Minibinder variants against bacteriophage 933W L0084

The target was the protein annotated as bacteriophage 933W L0084, from Actinomycetes.

Target sequence: MALPDIDLVRIRRWCDARVPEQLWEQVKIEADVEARHVTIVEVRPPWDGQGDHTRFPIARLRYTQTTGLWSLYWRDRNLKFHAYDIPPTPTVQVLLDYIDDSGDPIFFG

Starting binder sequence: SSEPERRLQEIRAHIYAARFQKKFARRLGASEEERRRLGEFFARAFRGLNRGDYPGVMRALNMPFSPEARRELRAWAERAVALWKAQ

All structures and effects on binding were predicted by a model, and none was measured.

1. Phe20Lys/Phe24Thr/Phe46Ala/Leu83Asp yielded a binder predicted to grip the target less firmly than the starting design. In the starting binder, Phe20 lay against target Gly103 and Phe108, Phe24 grazed target Gly103, Phe46 met target Phe108, and Leu83 rested on target Pro105 and Ile106. The variant could not be placed reliably on the target. Stripping hydrophobic side chains from this largely nonpolar patch and adding charges probably hurt, although no single mutation could be blamed. The starting design remained the current lead.

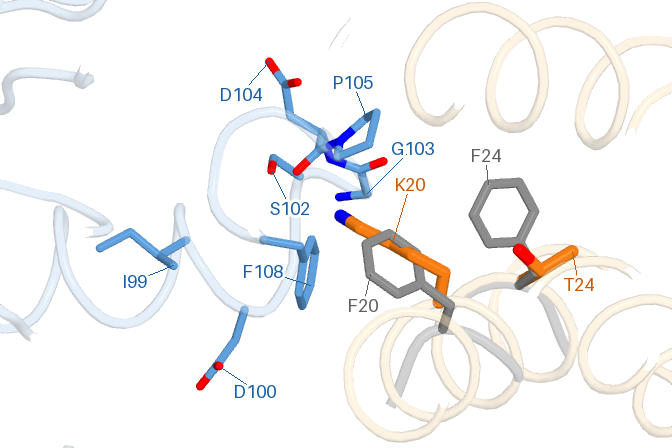
Phe20Lys and Phe24Thr overlaid on the earlier pose near target Gly103, Pro105 and Phe108, with old side chains in gray, new ones in orange and target residues in blue. Each close-up shows one of several predicted models, with close polar atoms joined by dashes; the description keeps to bonds found in a majority of the models.

2. Given Phe20Gln, the binder was predicted to bind the target better. Phe20 had only rested against target Gly103 and Phe108, whereas Gln20 hydrogen-bonded to the backbone of both and touched target Gly103 and Gly109. Target Gly109 also gained a contact with binder Tyr16 and a backbone hydrogen bond with binder Arg19, though binder Lys23 came near the like-charged target Arg18. In this setting, an amide able to pair with exposed backbone seemed to suit the site better than a ring. The variant became the current lead.

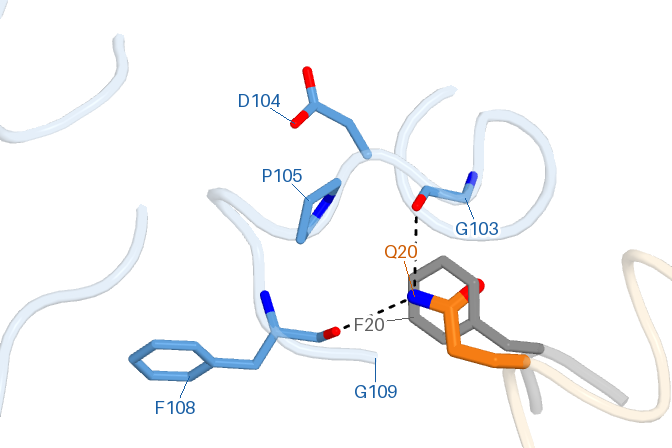
Phe20Gln beside target Gly103, Asp104, Pro105, Phe108 and Gly109.

3. The Arg79Tyr variant was modelled as a much weaker binder than the current lead. Arg79, on the binder's fourth helix, had formed a salt bridge with target Asp104 and leaned on target Pro105. With tyrosine there, no dependable binding pose emerged. A tyrosine ring can lie against proline but offers aspartate no positive charge, so loss of the salt bridge was a plausible cause. Arg79 was kept.

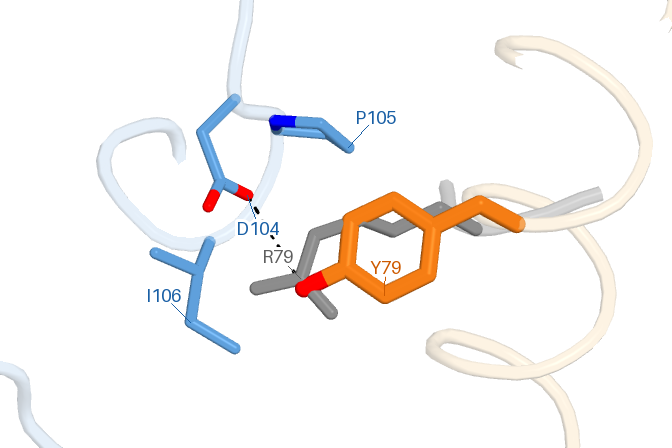
Arg79Tyr beside target Asp104, Pro105 and Ile106.

4. Ala80Phe versus the current lead: far weaker predicted binding. Binder Ala80, also on the fourth helix, had sat directly against target Pro105, and the model could not settle on a complex for the variant. Where a methyl group already reached the target, there was probably too little room for a phenyl ring. The mutation was dropped.

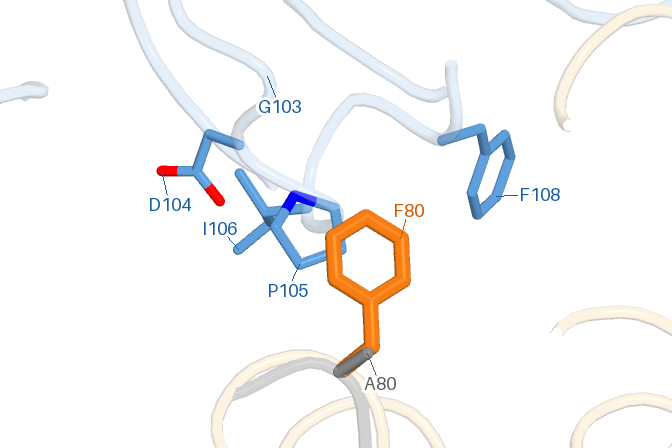
Ala80Phe overlaid on the earlier pose, with target Pro105, Ile106 and Phe108 among the residues drawn.

5. The model suggested that Arg26Tyr left affinity for the target far lower than before. Arg26, on the binder's first helix, had made a salt bridge with target Asp101. The variant's placement was too uncertain for new contacts to be read. As at binder position 79, a neutral aromatic had replaced the partner of a target aspartate, which suggested that this acidic stretch favored positive charge opposite it. Arg26 stayed.

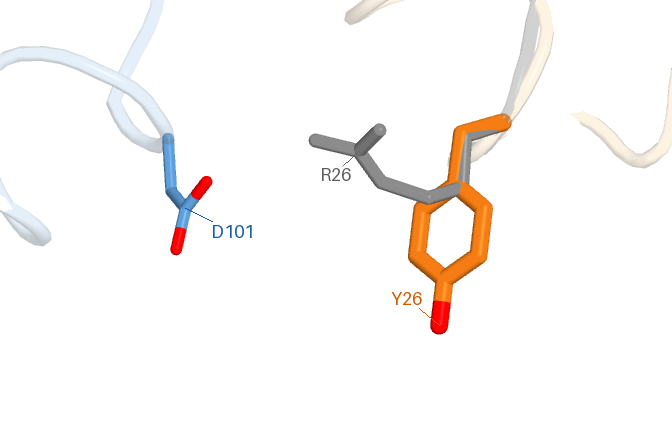
Arg26Tyr overlaid on the earlier pose near target Asp101.

6. The Gln87His variant was assessed, and the predicted verdict was detrimental. Gln87, the binder's last residue, had brushed target Arg75 and Arg77, while His87 brushed only Arg77. Binder Trp84 also lost its contact with target Pro105. The end of the binder may have sat less snugly, but such light contacts explained the result only in part. The current lead was unchanged.

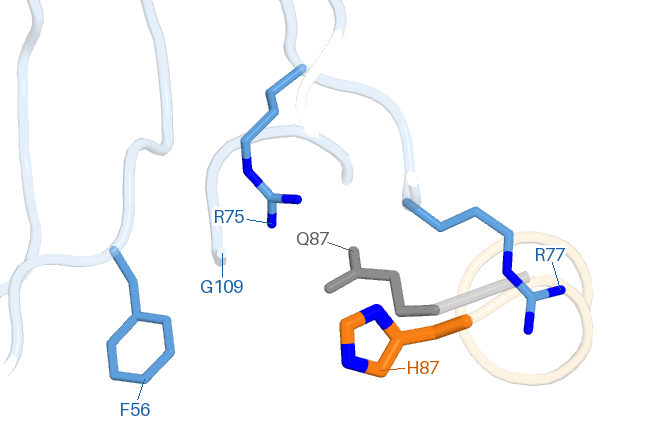
Gln87His with target Phe56, Arg75, Arg77 and Gly109.

7. Ala60Leu produced a binder expected to hold the target less firmly than the current lead. Position 60, on the binder's third helix, made no lasting target contact with either side chain. Even so, binder Tyr16 and Arg19 no longer lay against target Gly109, and the salt bridge from binder Arg26 to target Asp101 disappeared, while binder Glu5 gained a contact with target Trp47. The larger side chain may have shifted the helices and so disturbed the interface from a distance. Ala60 was retained.

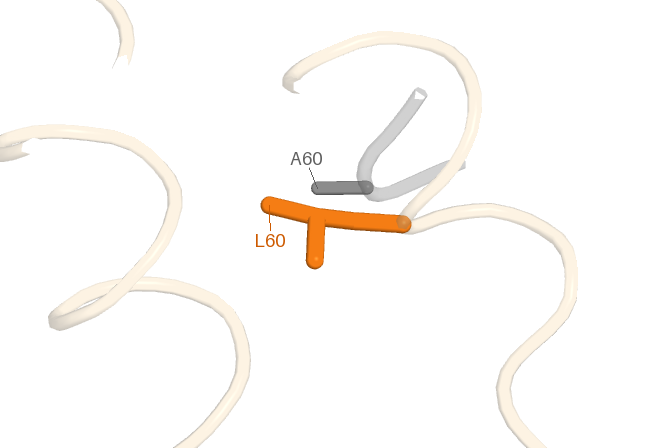
Ala60Leu, with no target residue close enough to be drawn.

8. With Leu83Ile, the model indicated that the binder would likely bind the target better. On the binder's fourth helix, Ile83 touched target Pro105 and Ile106 just as Leu83 had. Elsewhere, binder Arg19 and Gln20 lost their contacts with target Gly109, including the arginine's backbone hydrogen bond. The contacts therefore did not explain the gain, although isoleucine, which branches closer to the backbone, may have fitted the nonpolar patch more closely. The current lead now carried Phe20Gln/Leu83Ile.

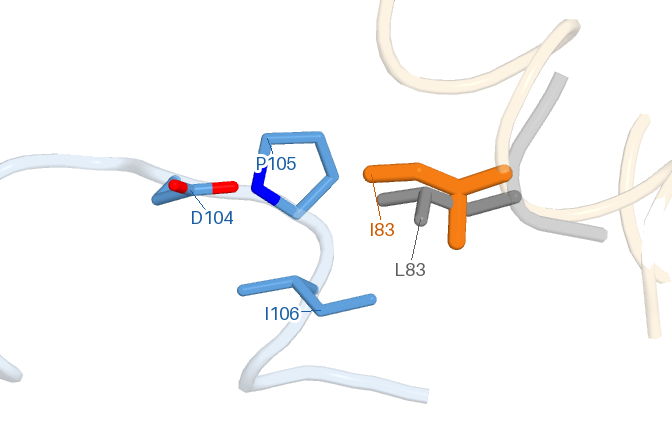
Leu83Ile next to target Asp104, Pro105 and Ile106.

9. The Gln20Phe variant was computed to be a much weaker binder than the current lead. Binder Gln20 had touched target Gly103 and hydrogen-bonded to its backbone. The restored phenylalanine lay against target Gly103 and Phe108 but could not make that bond. This agreed with variant 2: with these neighbors on the first helix, the polar contact appeared to be worth more than the aromatic one. Gln20 was kept.

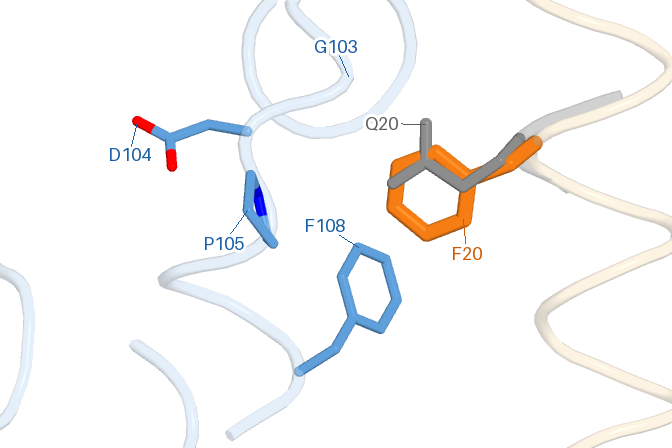
Gln20Phe with target Gly103, Asp104, Pro105 and Phe108.

10. Tyr16Ala against the current lead: weaker in the prediction. Tyr16, on the binder's first helix, had hydrogen-bonded to target Glu42 and rested on target Phe108 and Gly109. Ala16 kept only the Phe108 contact. Binder Arg12 also came to touch target Phe108, while binder Trp84 lost target Pro105. Removing the hydroxyl and the ring's reach probably accounted for the decline, and the current lead stood.

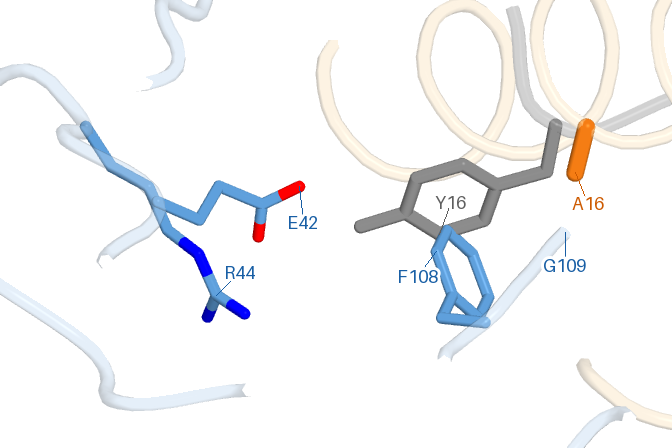
Tyr16Ala near target Glu42, Arg44, Phe108 and Gly109.

11. According to the model, Tyr16Leu left affinity far lower than before. Like alanine, leucine kept the contact with target Phe108 and gave up target Glu42 and Gly109. Binder Arg12, Gln20 and Phe46 all gained contacts with target Phe108, but Arg12 came away from target Arg44 and Gln20 lost its hydrogen bond to the backbone of target Gly103. Since alanine had cost less, the missing tyrosine was unlikely to be the whole reason, and the branched leucine may also have unsettled its neighbors. The mutation was not carried forward.

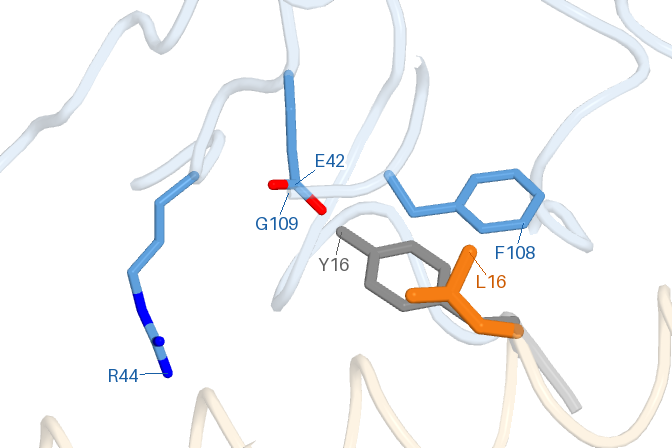
Tyr16Leu near target Glu42, Arg44, Phe108 and Gly109.

12. The computed verdict on Gln20His/Arg27Tyr/Trp84Leu/Ala86Trp was strongly detrimental. In the current lead, Gln20 hydrogen-bonded to the backbone of target Gly103, and Arg27 to that of target Asp101 and Ser102. Binder Trp84 lay on target Pro105 and Phe108, and the backbone of binder Ala86 hydrogen-bonded to target Arg77. The variant gave no trustworthy pose. Polar and nonpolar contacts on two helices had been altered together, so the loss could not be assigned to one mutation. None was kept.

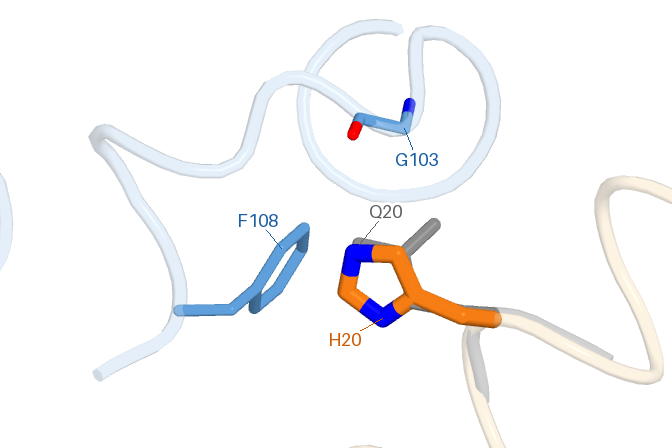
Gln20His overlaid on the earlier pose beside target Gly103 and Phe108.

13. Ile15Leu/Tyr16Ala/Gln20Phe/Lys23Val yielded a binder predicted to grip the target far more firmly than the current lead. All four sites lay on the binder's first helix. Leu15 kept target Val19 but lost target Leu23, Ala16 kept only target Phe108, and Val23 touched target Asp101 as lysine had. Phe20 gave up the glutamine's backbone hydrogen bond and spread across target Gly103, Asp104, Pro105 and Phe108. Binder Arg19 no longer rested on target Arg18 or bonded to its backbone. Tyr16Ala and Gln20Phe had each been unfavorable alone, so the surrounding residues appeared to matter. A small residue at position 16 may have let the ring at position 20 settle more fully onto the target, but the contributions of Leu15 and Val23 were not isolated. All four mutations passed into the current lead.

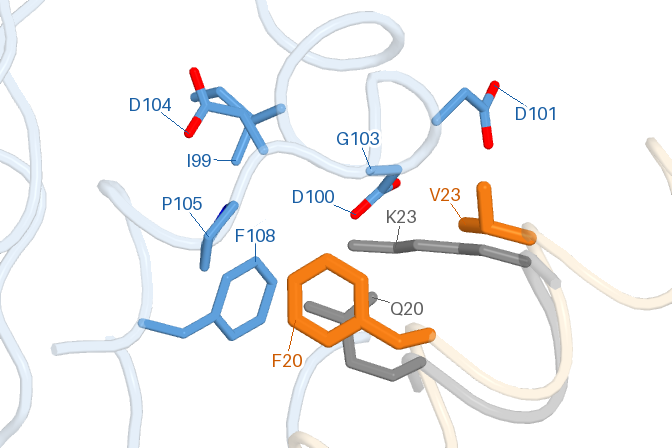
Gln20Phe and Lys23Val with target residues including Asp101, Gly103, Asp104, Pro105 and Phe108.

14. Given Ile83Val, the binder was expected to bind the target about as well as before. The shorter valine kept target Ile106 but no longer reached target Pro105, and binder Ser2 ceased to rest on target Trp47. Other binder residues still covered target Pro105, which may have made a smaller branched hydrophobe sufficient. With no clear advantage from valine, Ile83 stayed.

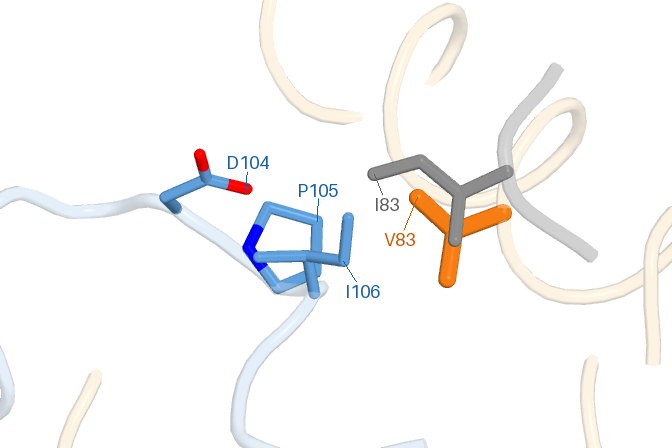
Ile83Val next to target Asp104, Pro105 and Ile106.

15. The Arg79Ile variant was predicted to be a weaker binder than the current lead. Isoleucine preserved the contact with target Pro105 but lost all contact with target Asp104, including the salt bridge. Together with variant 3, this suggested that nonpolar contact alone was not enough at binder position 79 and that the charge pair mattered. Arg79 was again retained.

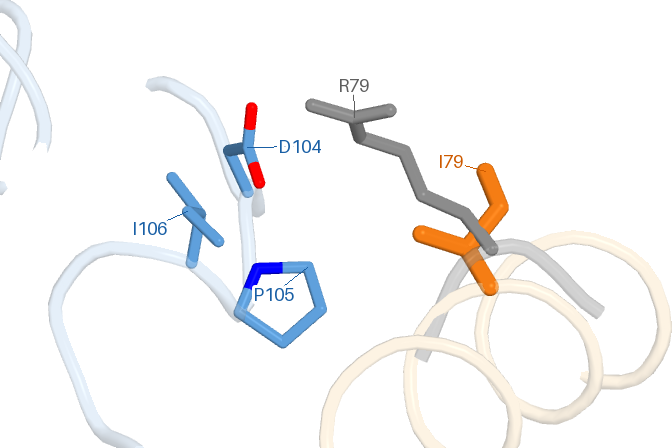
Arg79Ile beside target Asp104, Pro105 and Ile106.

16. Pro4Arg/Ala16Tyr/Ala18Ser/Ala82Glu versus the current lead: weaker modelled binding. Binder Pro4 had only grazed target Trp47, whereas Arg4 lay against it and hydrogen-bonded to the backbone of target Pro45. Binder Tyr16 kept target Phe108 and regained the hydrogen bond to target Glu42. Binder positions 18 and 82 had no consistent target contact before or after. Binder Arg19 traded its salt bridge with target Asp100 for a bond to the backbone of target Arg18, and binder Ser2 no longer rested on target Trp47. The result was compatible with Tyr16 and Phe20 being poor neighbors, but four simultaneous mutations could not establish that. The variant was set aside.

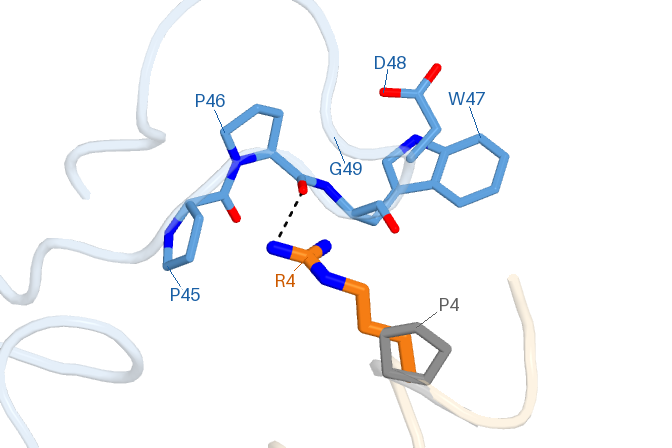
Pro4Arg near target Pro45, Pro46, Trp47, Asp48 and Gly49.

The best design overall was variant 13, predicted to bind far better than the starting design. It differed from the start by Ile15Leu/Tyr16Ala/Lys23Val/Leu83Ile, position 20 having returned to phenylalanine.

Final binder sequence: SSEPERRLQEIRAHLAAARFQKVFARRLGASEEERRRLGEFFARAFRGLNRGDYPGVMRALNMPFSPEARRELRAWAERAVAIWKAQ

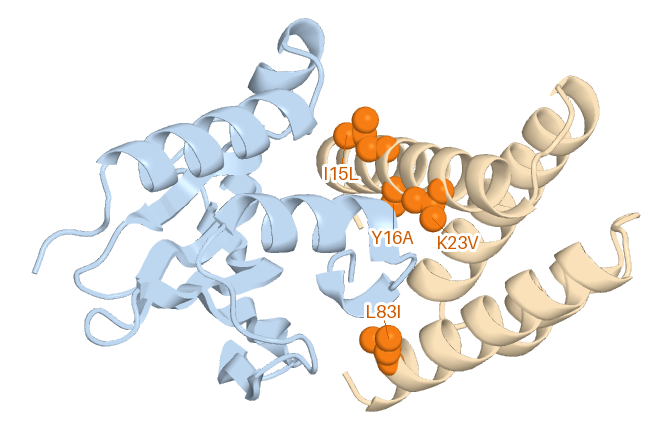
The whole final complex, with the target in pale blue, the binder in pale orange and the side chains that differ from the start as orange spheres.

The predictions favored a binder whose first and fourth helices covered the target from Asp100 to Gly109, with nonpolar side chains at the center. Binder Phe20, Trp76, Ala80 and Ile83 surrounded target Pro105, while binder Ala16, Phe20 and Trp84 met target Phe108. Position 80 did best small, and position 83 favored isoleucine over leucine, with valine about as good as isoleucine. Positions 16 and 20 seemed best chosen together: glutamine was preferred at 20 alongside Tyr16, but the best combination was Ala16 and Phe20 with Leu15 and Val23.

Around that center, the predictions favored arginines facing the target's acids, most clearly binder Arg26 with target Asp101 and binder Arg79 with target Asp104. Binder Arg12 and Arg19 made similar pairs with target Glu42 and Asp100, although neither was mutated. The changes to avoid were uncharged replacements at binder positions 26 and 79, added bulk at 60 or 80, leucine at 16, histidine at 87, and removal of several central hydrophobic side chains at once.